Engineer: The target is a carbohydrate-binding protein from Eubacteriales, possibly just one domain of it. Its sequence is: MKQPYERNGVIVEPVVVKNGDNVTITYDGLLARSGAEHVYLHIGEGSNFTNVRDIRMEKVGDKKFKATVHVAPTSETVNFCFKDCANNWDNNYGKNYVLETPYKLY

The starting minibinder is: SMTINERIKKIVKELFGDKKVIVFVNRPPDSGEEKVPVKVTIDGKPYEIELPFEKDGKAKISDEELKELLKEKIQ

Computed backbone of the complex, before any changes:
Amino acid sequence: MKQPYERNGVIVEPVVVKNGDNVTITYDGLLARSGAEHVYLHIGEGSNFTNVRDIRMEKVGDKKFKATVHVAPTSETVNFCFKDCANNWDNNYGKNYVLETPYKLY
Amino acid sequence: SMTINERIKKIVKELFGDKKVIVFVNRPPDSGEEKVPVKVTIDGKPYEIELPFEKDGKAKISDEELKELLKEKIQ
Repeated sequence: MKQPYERNGVIVEPVVVKNGDNVTITYDGLLARSGAEHVYLHIGEGSNFTNVRDIRMEKVGDKKFKATVHVAPTSETVNFCFKDCANNWDNNYGKNYVLETPYKLY
Repeated sequence: SMTINERIKKIVKELFGDKKVIVFVNRPPDSGEEKVPVKVTIDGKPYEIELPFEKDGKAKISDEELKELLKEKIQ
């Protein structure tokens, strides 16, 4: 399956997500390349980030981070971005990263 | 269309030549703030500007205005 954000250093597995699945996000993008020691996943439902979570990502290599998250959205999309400890954001230059949920929310 | 990152990198190259440019759009996505801090690091030296963003994540500024803003801020 094609990875839509690979050039940003963002890999999402699986690409097609069922409601109630776990999704693994691997990150070696802007914040990591800029020397962040800690990266947080900021993840919410829809473009307004409802039910938002901040998850400290596990460092899994030099400048590489990973988080596994449970996805049970009430919206058509899940939106996410990344933050470091210096209040810098990787939010896809304002557009955020979007995971489409192909299932109607139950 | 070009991201604000790509626009800034192009303008900096045009004005100052090849530089290492890093751009952060420092808006929390759930904040609703209209004016967004944009941090631009050029060869390790930081500069910060504020740009209005539309809801779709696009910066509300023309290339001409952005170029003038960067010229003033960096010089």

Where is the site?

Analyst: It spans the target's helical Leu30 and Leu31, strand residues His42, Cys81, Asn88 and Trp89, and loop residues including Phe49, Asn91 and Tyr93. The binder meets it with its first helix, its first strand and the following loop. All structures and binding effects here are computed estimates that experiments would have to confirm.

Engineer: Where does Val25Leu, in the binder's first strand, stand relative to the starting design, our parent?

Analyst: Far behind in predicted binding. Val25 lies against the target's Tyr93 and hydrogen-bonds through its backbone to the target's Asn91. With leucine, no reliable complex emerges. The contacts don't explain so large an effect from one extra carbon.

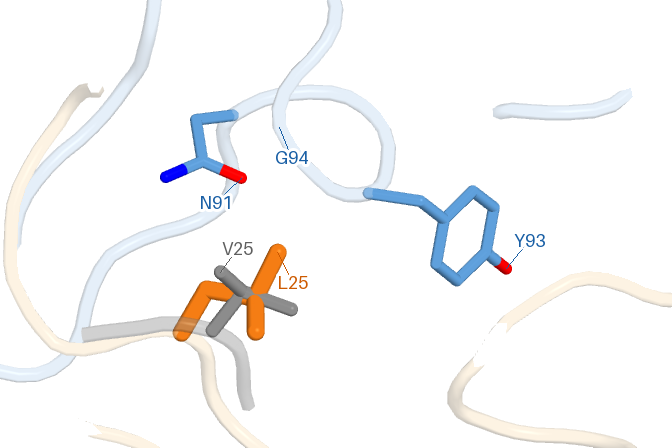
Val25Leu near the target's Asn91, Tyr93 and Gly94, with the old side chain gray, the new one orange and target residues blue. Throughout, dashed lines are the polar contacts of just the one model drawn; the text follows the consensus of the predictions, so the two can differ.

Engineer: Does Pro28Lys+Pro29Ala, in the loop after that strand, weaken the interaction?

Analyst: Yes, severely, in the prediction. Both prolines rest on the target's Trp89, and Pro29 also meets its His42, Phe49 and Cys81. The variant has no dependable placement. Proline rings stiffen a loop and fit well against aromatics, so shape and packing may both suffer, though neither change is tested alone.

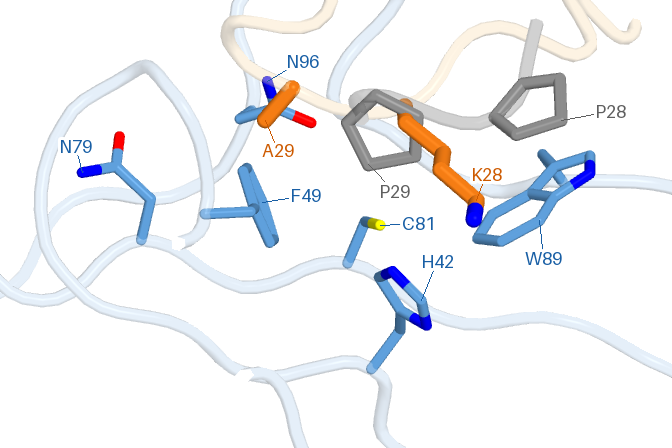
Pro28Lys+Pro29Ala laid onto the parent's pose, near the target's His42, Phe49, Cys81 and Trp89.

Engineer: True or false: Lys39Tyr, in the second strand, would favor binding.

Analyst: False; it is predicted to disfavor binding strongly. Lys39 only grazes the target's Asn88, yet tyrosine leaves the docking uncertain. A rigid ring may fit this edge poorly, but such a faint contact explains little.

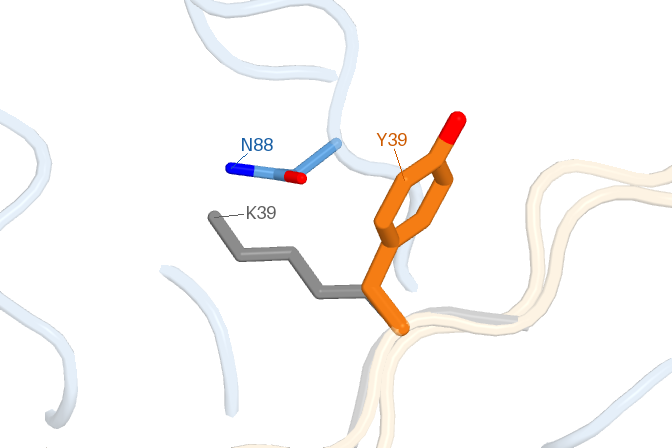
Lys39Tyr laid onto the parent's pose, beside the target's Asn88.

Engineer: How does Lys39Arg compare with the parent?

Analyst: It falls behind in modelled binding. Arginine keeps the positive charge and the same marginal contact with the target's Asn88. Charge alone evidently isn't enough, and the contacts leave the loss unexplained.

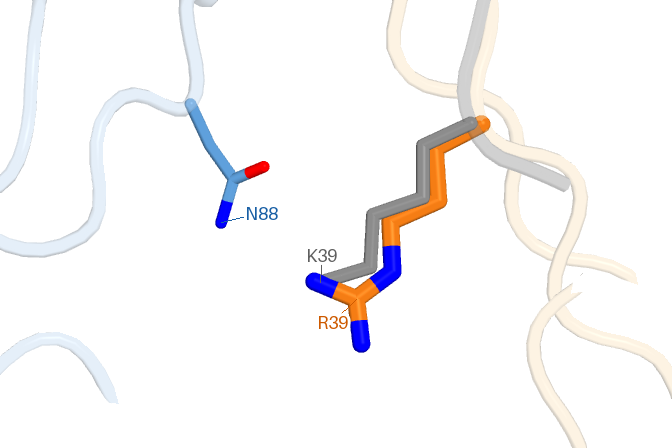
Lys39Arg beside the target's Asn88.

Engineer: Does Asn26Gln, just past the first strand, loosen binding?

Analyst: Yes, a large loss is predicted. Asn26 hydrogen-bonds to the target's Asn88 and to the backbone of its Trp89. Glutamine gives no trustworthy pose. It carries the same amide, but the extra methylene probably puts that group out of register with its partners.

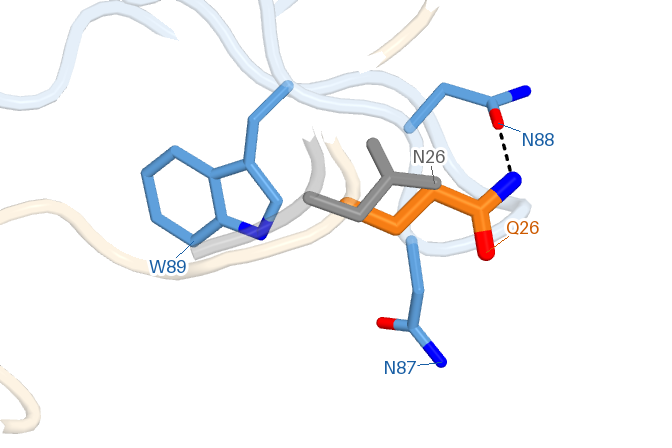
Asn26Gln near the target's Asn87, Asn88 and Trp89.

Engineer: True or false: Pro28Tyr+Lys39Gln would improve binding.

Analyst: False; the computed binding is far poorer. The parent has Pro28 on the target's Trp89 and Lys39 brushing its Asn88, while the variant finds no settled position. Tyrosine cannot constrain the backbone as proline does, which may matter, but glutamine could share the blame.

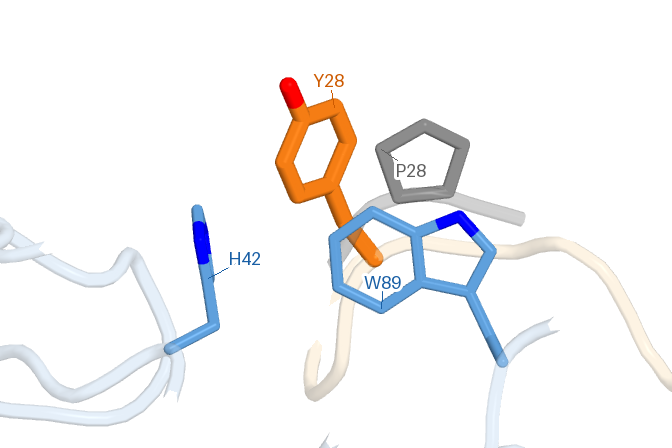
Pro28Tyr laid onto the parent's pose, near the target's His42 and Trp89.

Engineer: Where does Asn26Leu rank?

Analyst: Far behind the parent, by prediction, and without a reliable pose. Leucine is close to asparagine in size, but its side chain cannot hydrogen-bond to the target's Asn88 or Trp89. Together with glutamine, it suggests that both polarity and reach matter here.

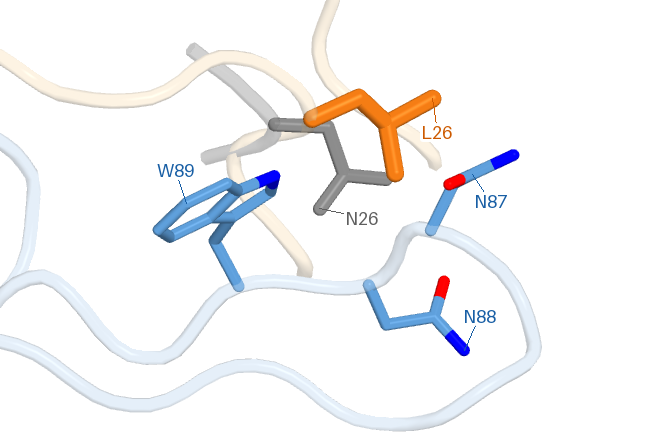
Asn26Leu near the target's Asn87, Asn88 and Trp89.

Engineer: Does Thr3Asp, just before the first helix, weaken the interaction?

Analyst: No, the modelled interaction tightens, and this variant becomes the parent. Thr3 only skims the target's Tyr93 and Lys95, whereas aspartate settles against Tyr93. A negative charge near that lysine plausibly helps too.

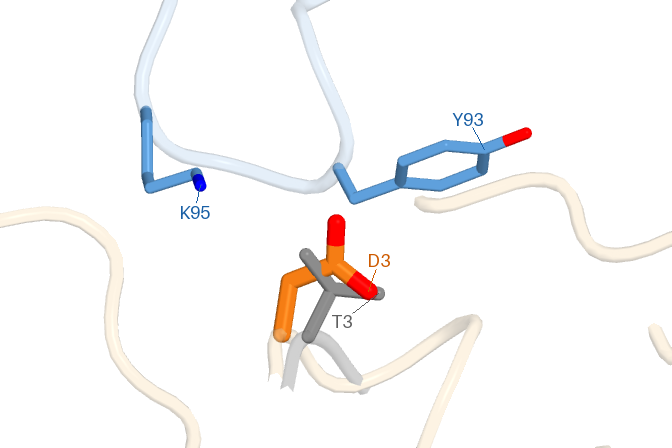
Thr3Asp near the target's Tyr93 and Lys95.

Engineer: True or false: Asp30Gly, in the binder loop after the prolines, would favor binding.

Analyst: False; predicted binding is about the same, so the parent stays. The binder's Asp30 just reaches the target's Asn48, and glycine makes no lasting contact. That peripheral touch apparently contributes little.

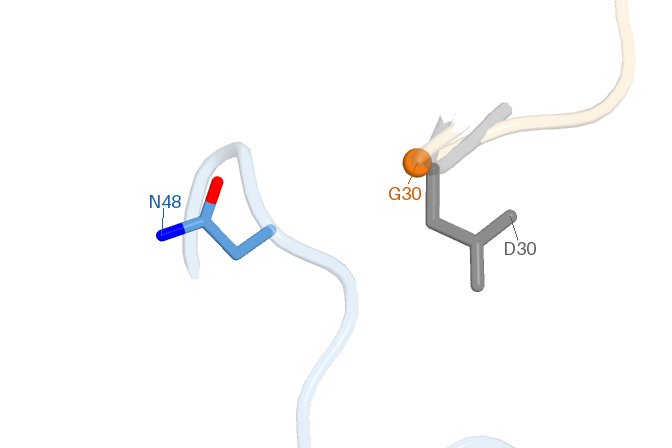
Asp30Gly beside the target's Asn48.

Engineer: Where does Asn5Ser, in the first helix, stand?

Analyst: Behind the parent in computed binding. Both side chains lie against the target's Tyr93. The smaller serine may cover the ring less well, although the contact itself survives.

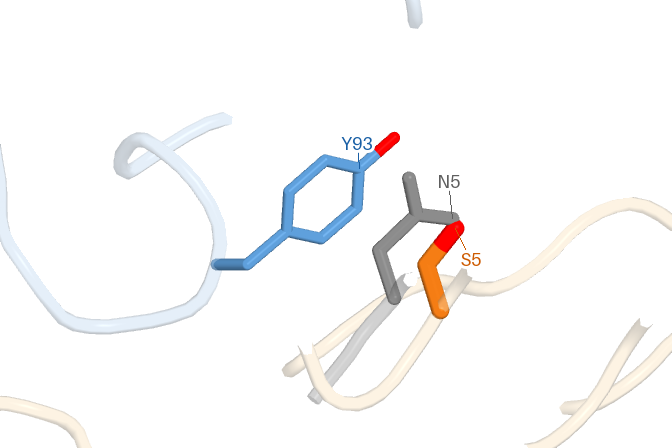
Asn5Ser beside the target's Tyr93.

Engineer: Does Asp3Ser weaken binding?

Analyst: Yes, it is expected to. Asp3 leans on the target's Tyr93, while serine holds no consistent contact with the target. Like threonine, it is short and neutral, which suggests that aspartate's reach or charge is what suits this spot.

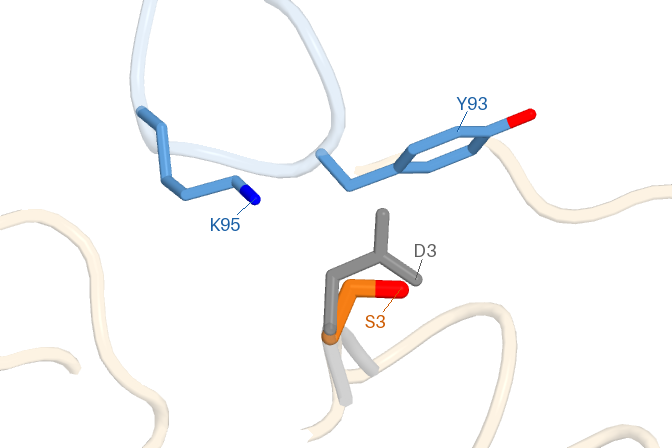
Asp3Ser near the target's Tyr93 and Lys95.

Engineer: True or false: Asn5Gln would strengthen binding.

Analyst: False; the prediction is for weaker binding. Glutamine still meets the target's Tyr93, so no lost contact accounts for it. With a shorter and a longer side chain both trailing, asparagine may simply fit best.

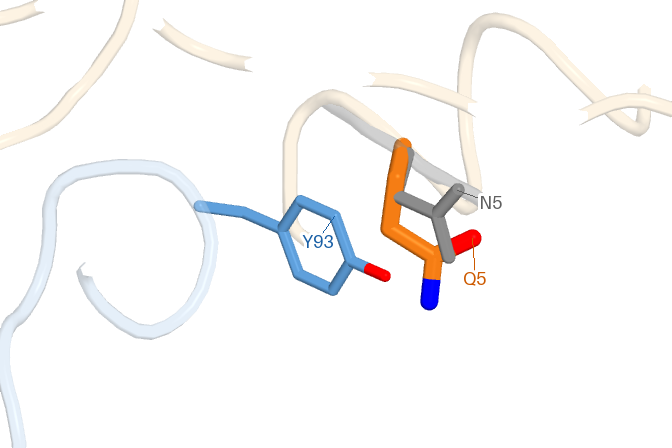
Asn5Gln beside the target's Tyr93.

Engineer: How does Asn5Asp+Lys39Gln compare?

Analyst: It trails the parent in predicted binding. Asp5 keeps the packing on the target's Tyr93 and adds a hydrogen bond to it, while Gln39 grazes the target's Asn88 as lysine does. Both changes make the binder more negative, and their effects can't be separated. An added hydrogen bond doesn't guarantee a gain.

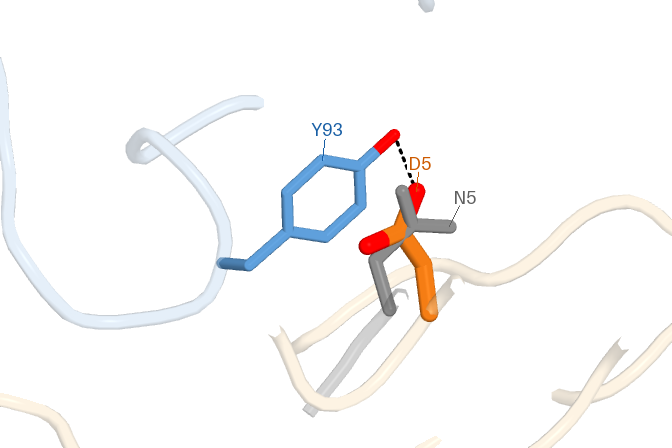
Asn5Asp beside the target's Tyr93.

Engineer: Does Asn5Asp+Pro29Ile weaken the interaction?

Analyst: Yes, according to the prediction. Asp5 again hydrogen-bonds to the target's Tyr93. Ile29 leaves proline's place against the target's His42, Phe49, Cys81 and Trp89, instead touching its Gly94 and bonding through the backbone to its Asn96. The binder's Asp30 and Lys55 gain contacts with the target's Asn48. These may be poor compensation for the aromatic cluster, though Asp5 could also be costly.

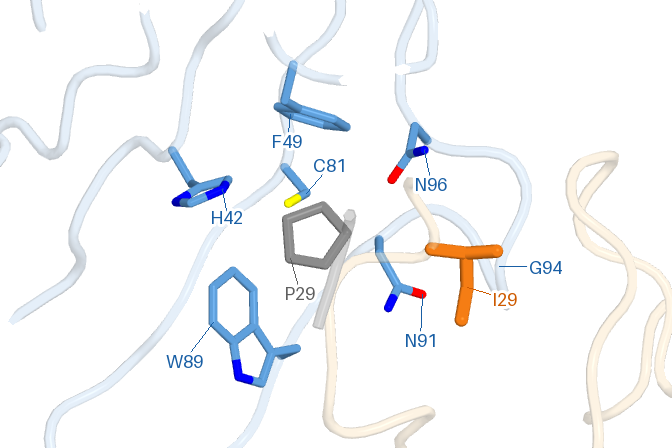
Pro29Ile near the target's His42, Phe49, Cys81, Trp89, Gly94 and Asn96.

Engineer: True or false: Arg27Asp, in the same binder loop, would favor binding.

Analyst: False; a steep drop is predicted. Arg27 bonds through its backbone to the target's Asn91 and also hydrogen-bonds to the backbone of its Gly94. Aspartate yields no convincing complex. A short, negative side chain probably cannot replace arginine's long reach and hydrogen-bond donors.

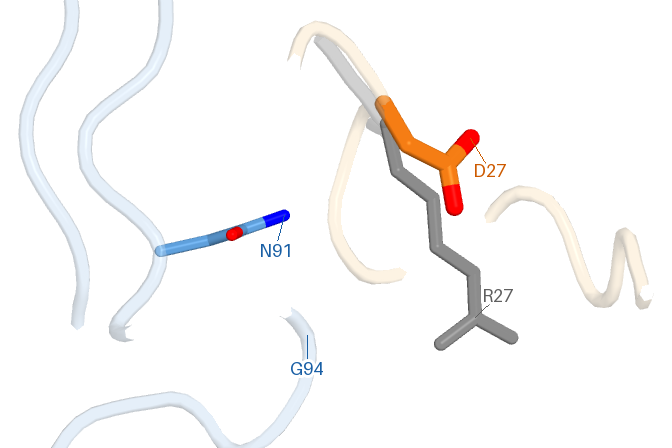
Arg27Asp near the target's Asn91 and Gly94.

Engineer: Where does Asn26Ser+Gly57Leu stand?

Analyst: Far behind in modelled binding, with its placement unresolved. Serine may be too short for Asn26's bonds to the target's Asn88 and Trp89. The binder's Gly57, in a later loop, lies at the fringe of the target's Tyr93, Gly94 and Lys95, where leucine could crowd. Either change might be responsible.

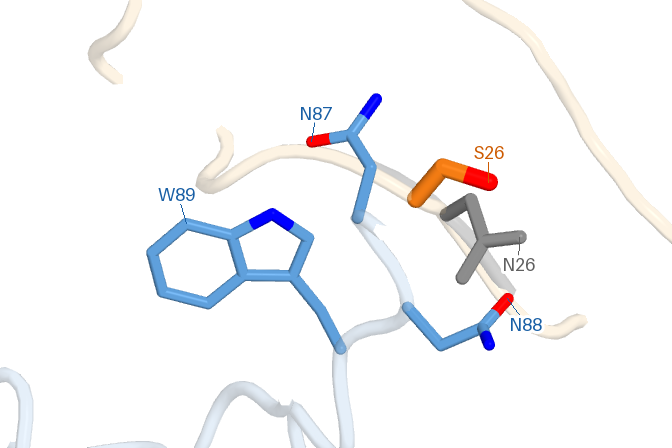
Asn26Ser near the target's Asn87, Asn88 and Trp89.

Engineer: Does Val25Leu weaken the interaction when made on the present parent?

Analyst: No, it is predicted to tighten it, and the change is kept. Leu25 retains the backbone bond to the target's Asn91 and the packing on its Tyr93. That tyrosine also gains a hydrogen bond from the binder's Asn5, plus packing and a backbone bond from its Val23. The earlier leucine variant differs only in having Thr3, so Asp3 may steady an arrangement in which leucine fits.

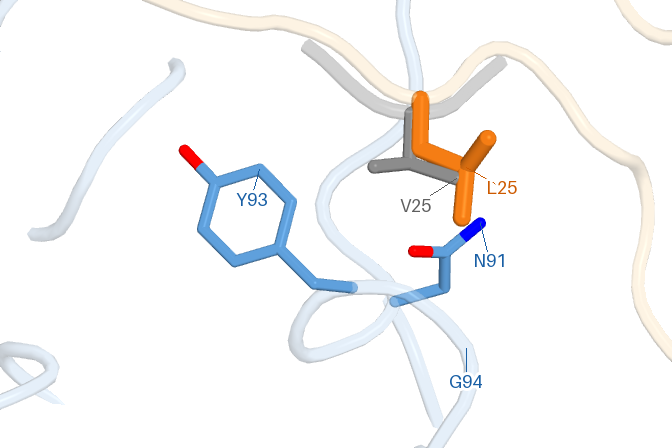
Val25Leu near the target's Asn91, Tyr93 and Gly94.

Engineer: True or false: Ile22Leu+Leu69Ile, in the first strand and second helix, would favor binding.

Analyst: True, as computed, and this becomes the parent. Ile22 hardly reaches the target's Leu30 and Ser34, while Leu22 nestles against Leu30. Binder position 69 makes no steady target contact with either residue. Better hydrophobic packing at 22 is a plausible cause, but the pair isn't separated.

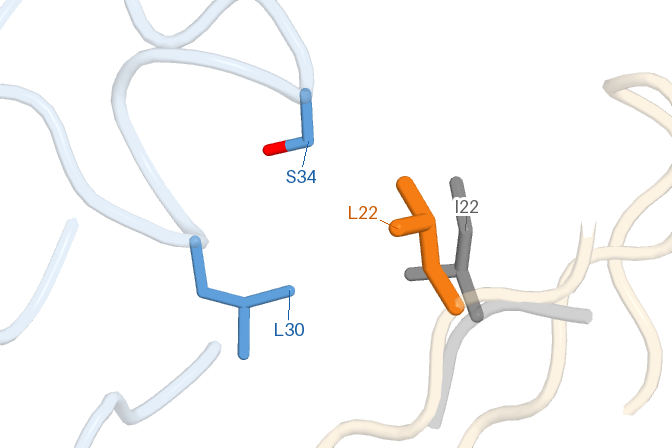
Ile22Leu near the target's Leu30 and Ser34.

Engineer: Where does Asn5Pro stand against that parent?

Analyst: Far behind in predicted binding. Proline still touches the target's Tyr93 but loses Asn5's hydrogen bond to it. Its ring may also disturb the start of the helix.

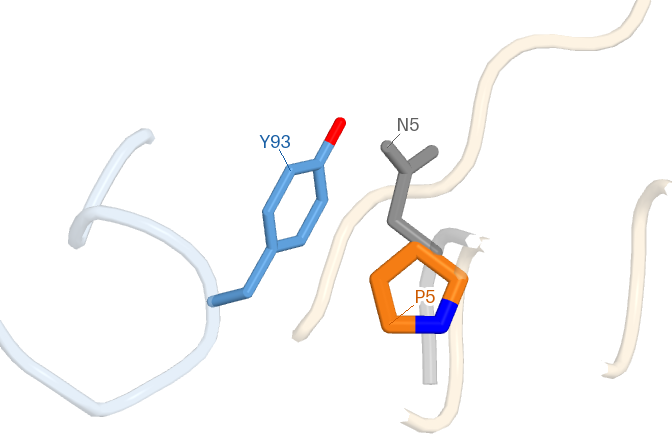
Asn5Pro beside the target's Tyr93.

Engineer: Which design is best overall?

Analyst: The one carrying Thr3Asp+Ile22Leu+Val25Leu+Leu69Ile. Its predicted binding is far better than the start's, with a confidently modelled interface in which Asp3 forms a salt bridge to the target's Lys95. Its sequence is: SMDINERIKKIVKELFGDKKVLVFLNRPPDSGEEKVPVKVTIDGKPYEIELPFEKDGKAKISDEELKEILKEKIQ

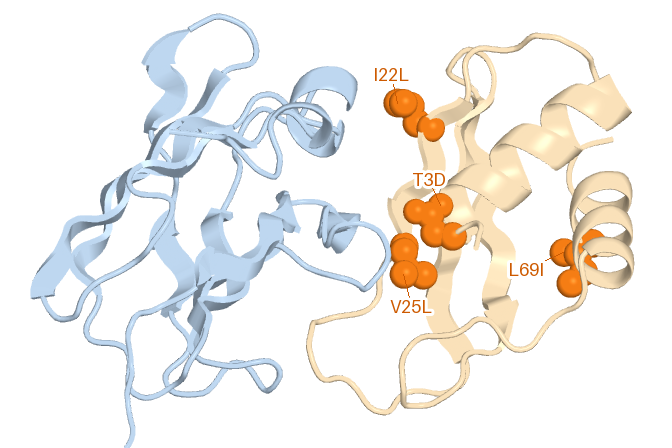
The final complex, with the target pale blue, the binder pale orange and side chains that differ from the start as orange spheres.

Engineer: What does this target want from a binder?

Analyst: The predictions favor a strand and loop that hydrogen-bond through their backbone to the target's Asn91 and Tyr93. In that loop, they favor Asn26, an amide of the right length for the target's Asn88 and Trp89, a long donor in Arg27, and Pro28 and Pro29 against the aromatic cluster around Trp89.

Around the target's Tyr93, they favor the binder's acidic Asp3, its neutral amide Asn5, and hydrophobic Val23 and Leu25, with that leucine helping only once Asp3 is present. The binder's Leu22 and Phe24 supply nonpolar cover for the target's Leu30, with Phe24 also reaching Leu31.

They disfavor resizing Asn26 or removing its polarity, an acid at binder position 27, and replacing Asn5, especially with proline. Every variant that loses Pro28, Pro29 or Lys39 also trails, often with a second change involved, so those are best retained, while the binder's Asp30 tolerates glycine.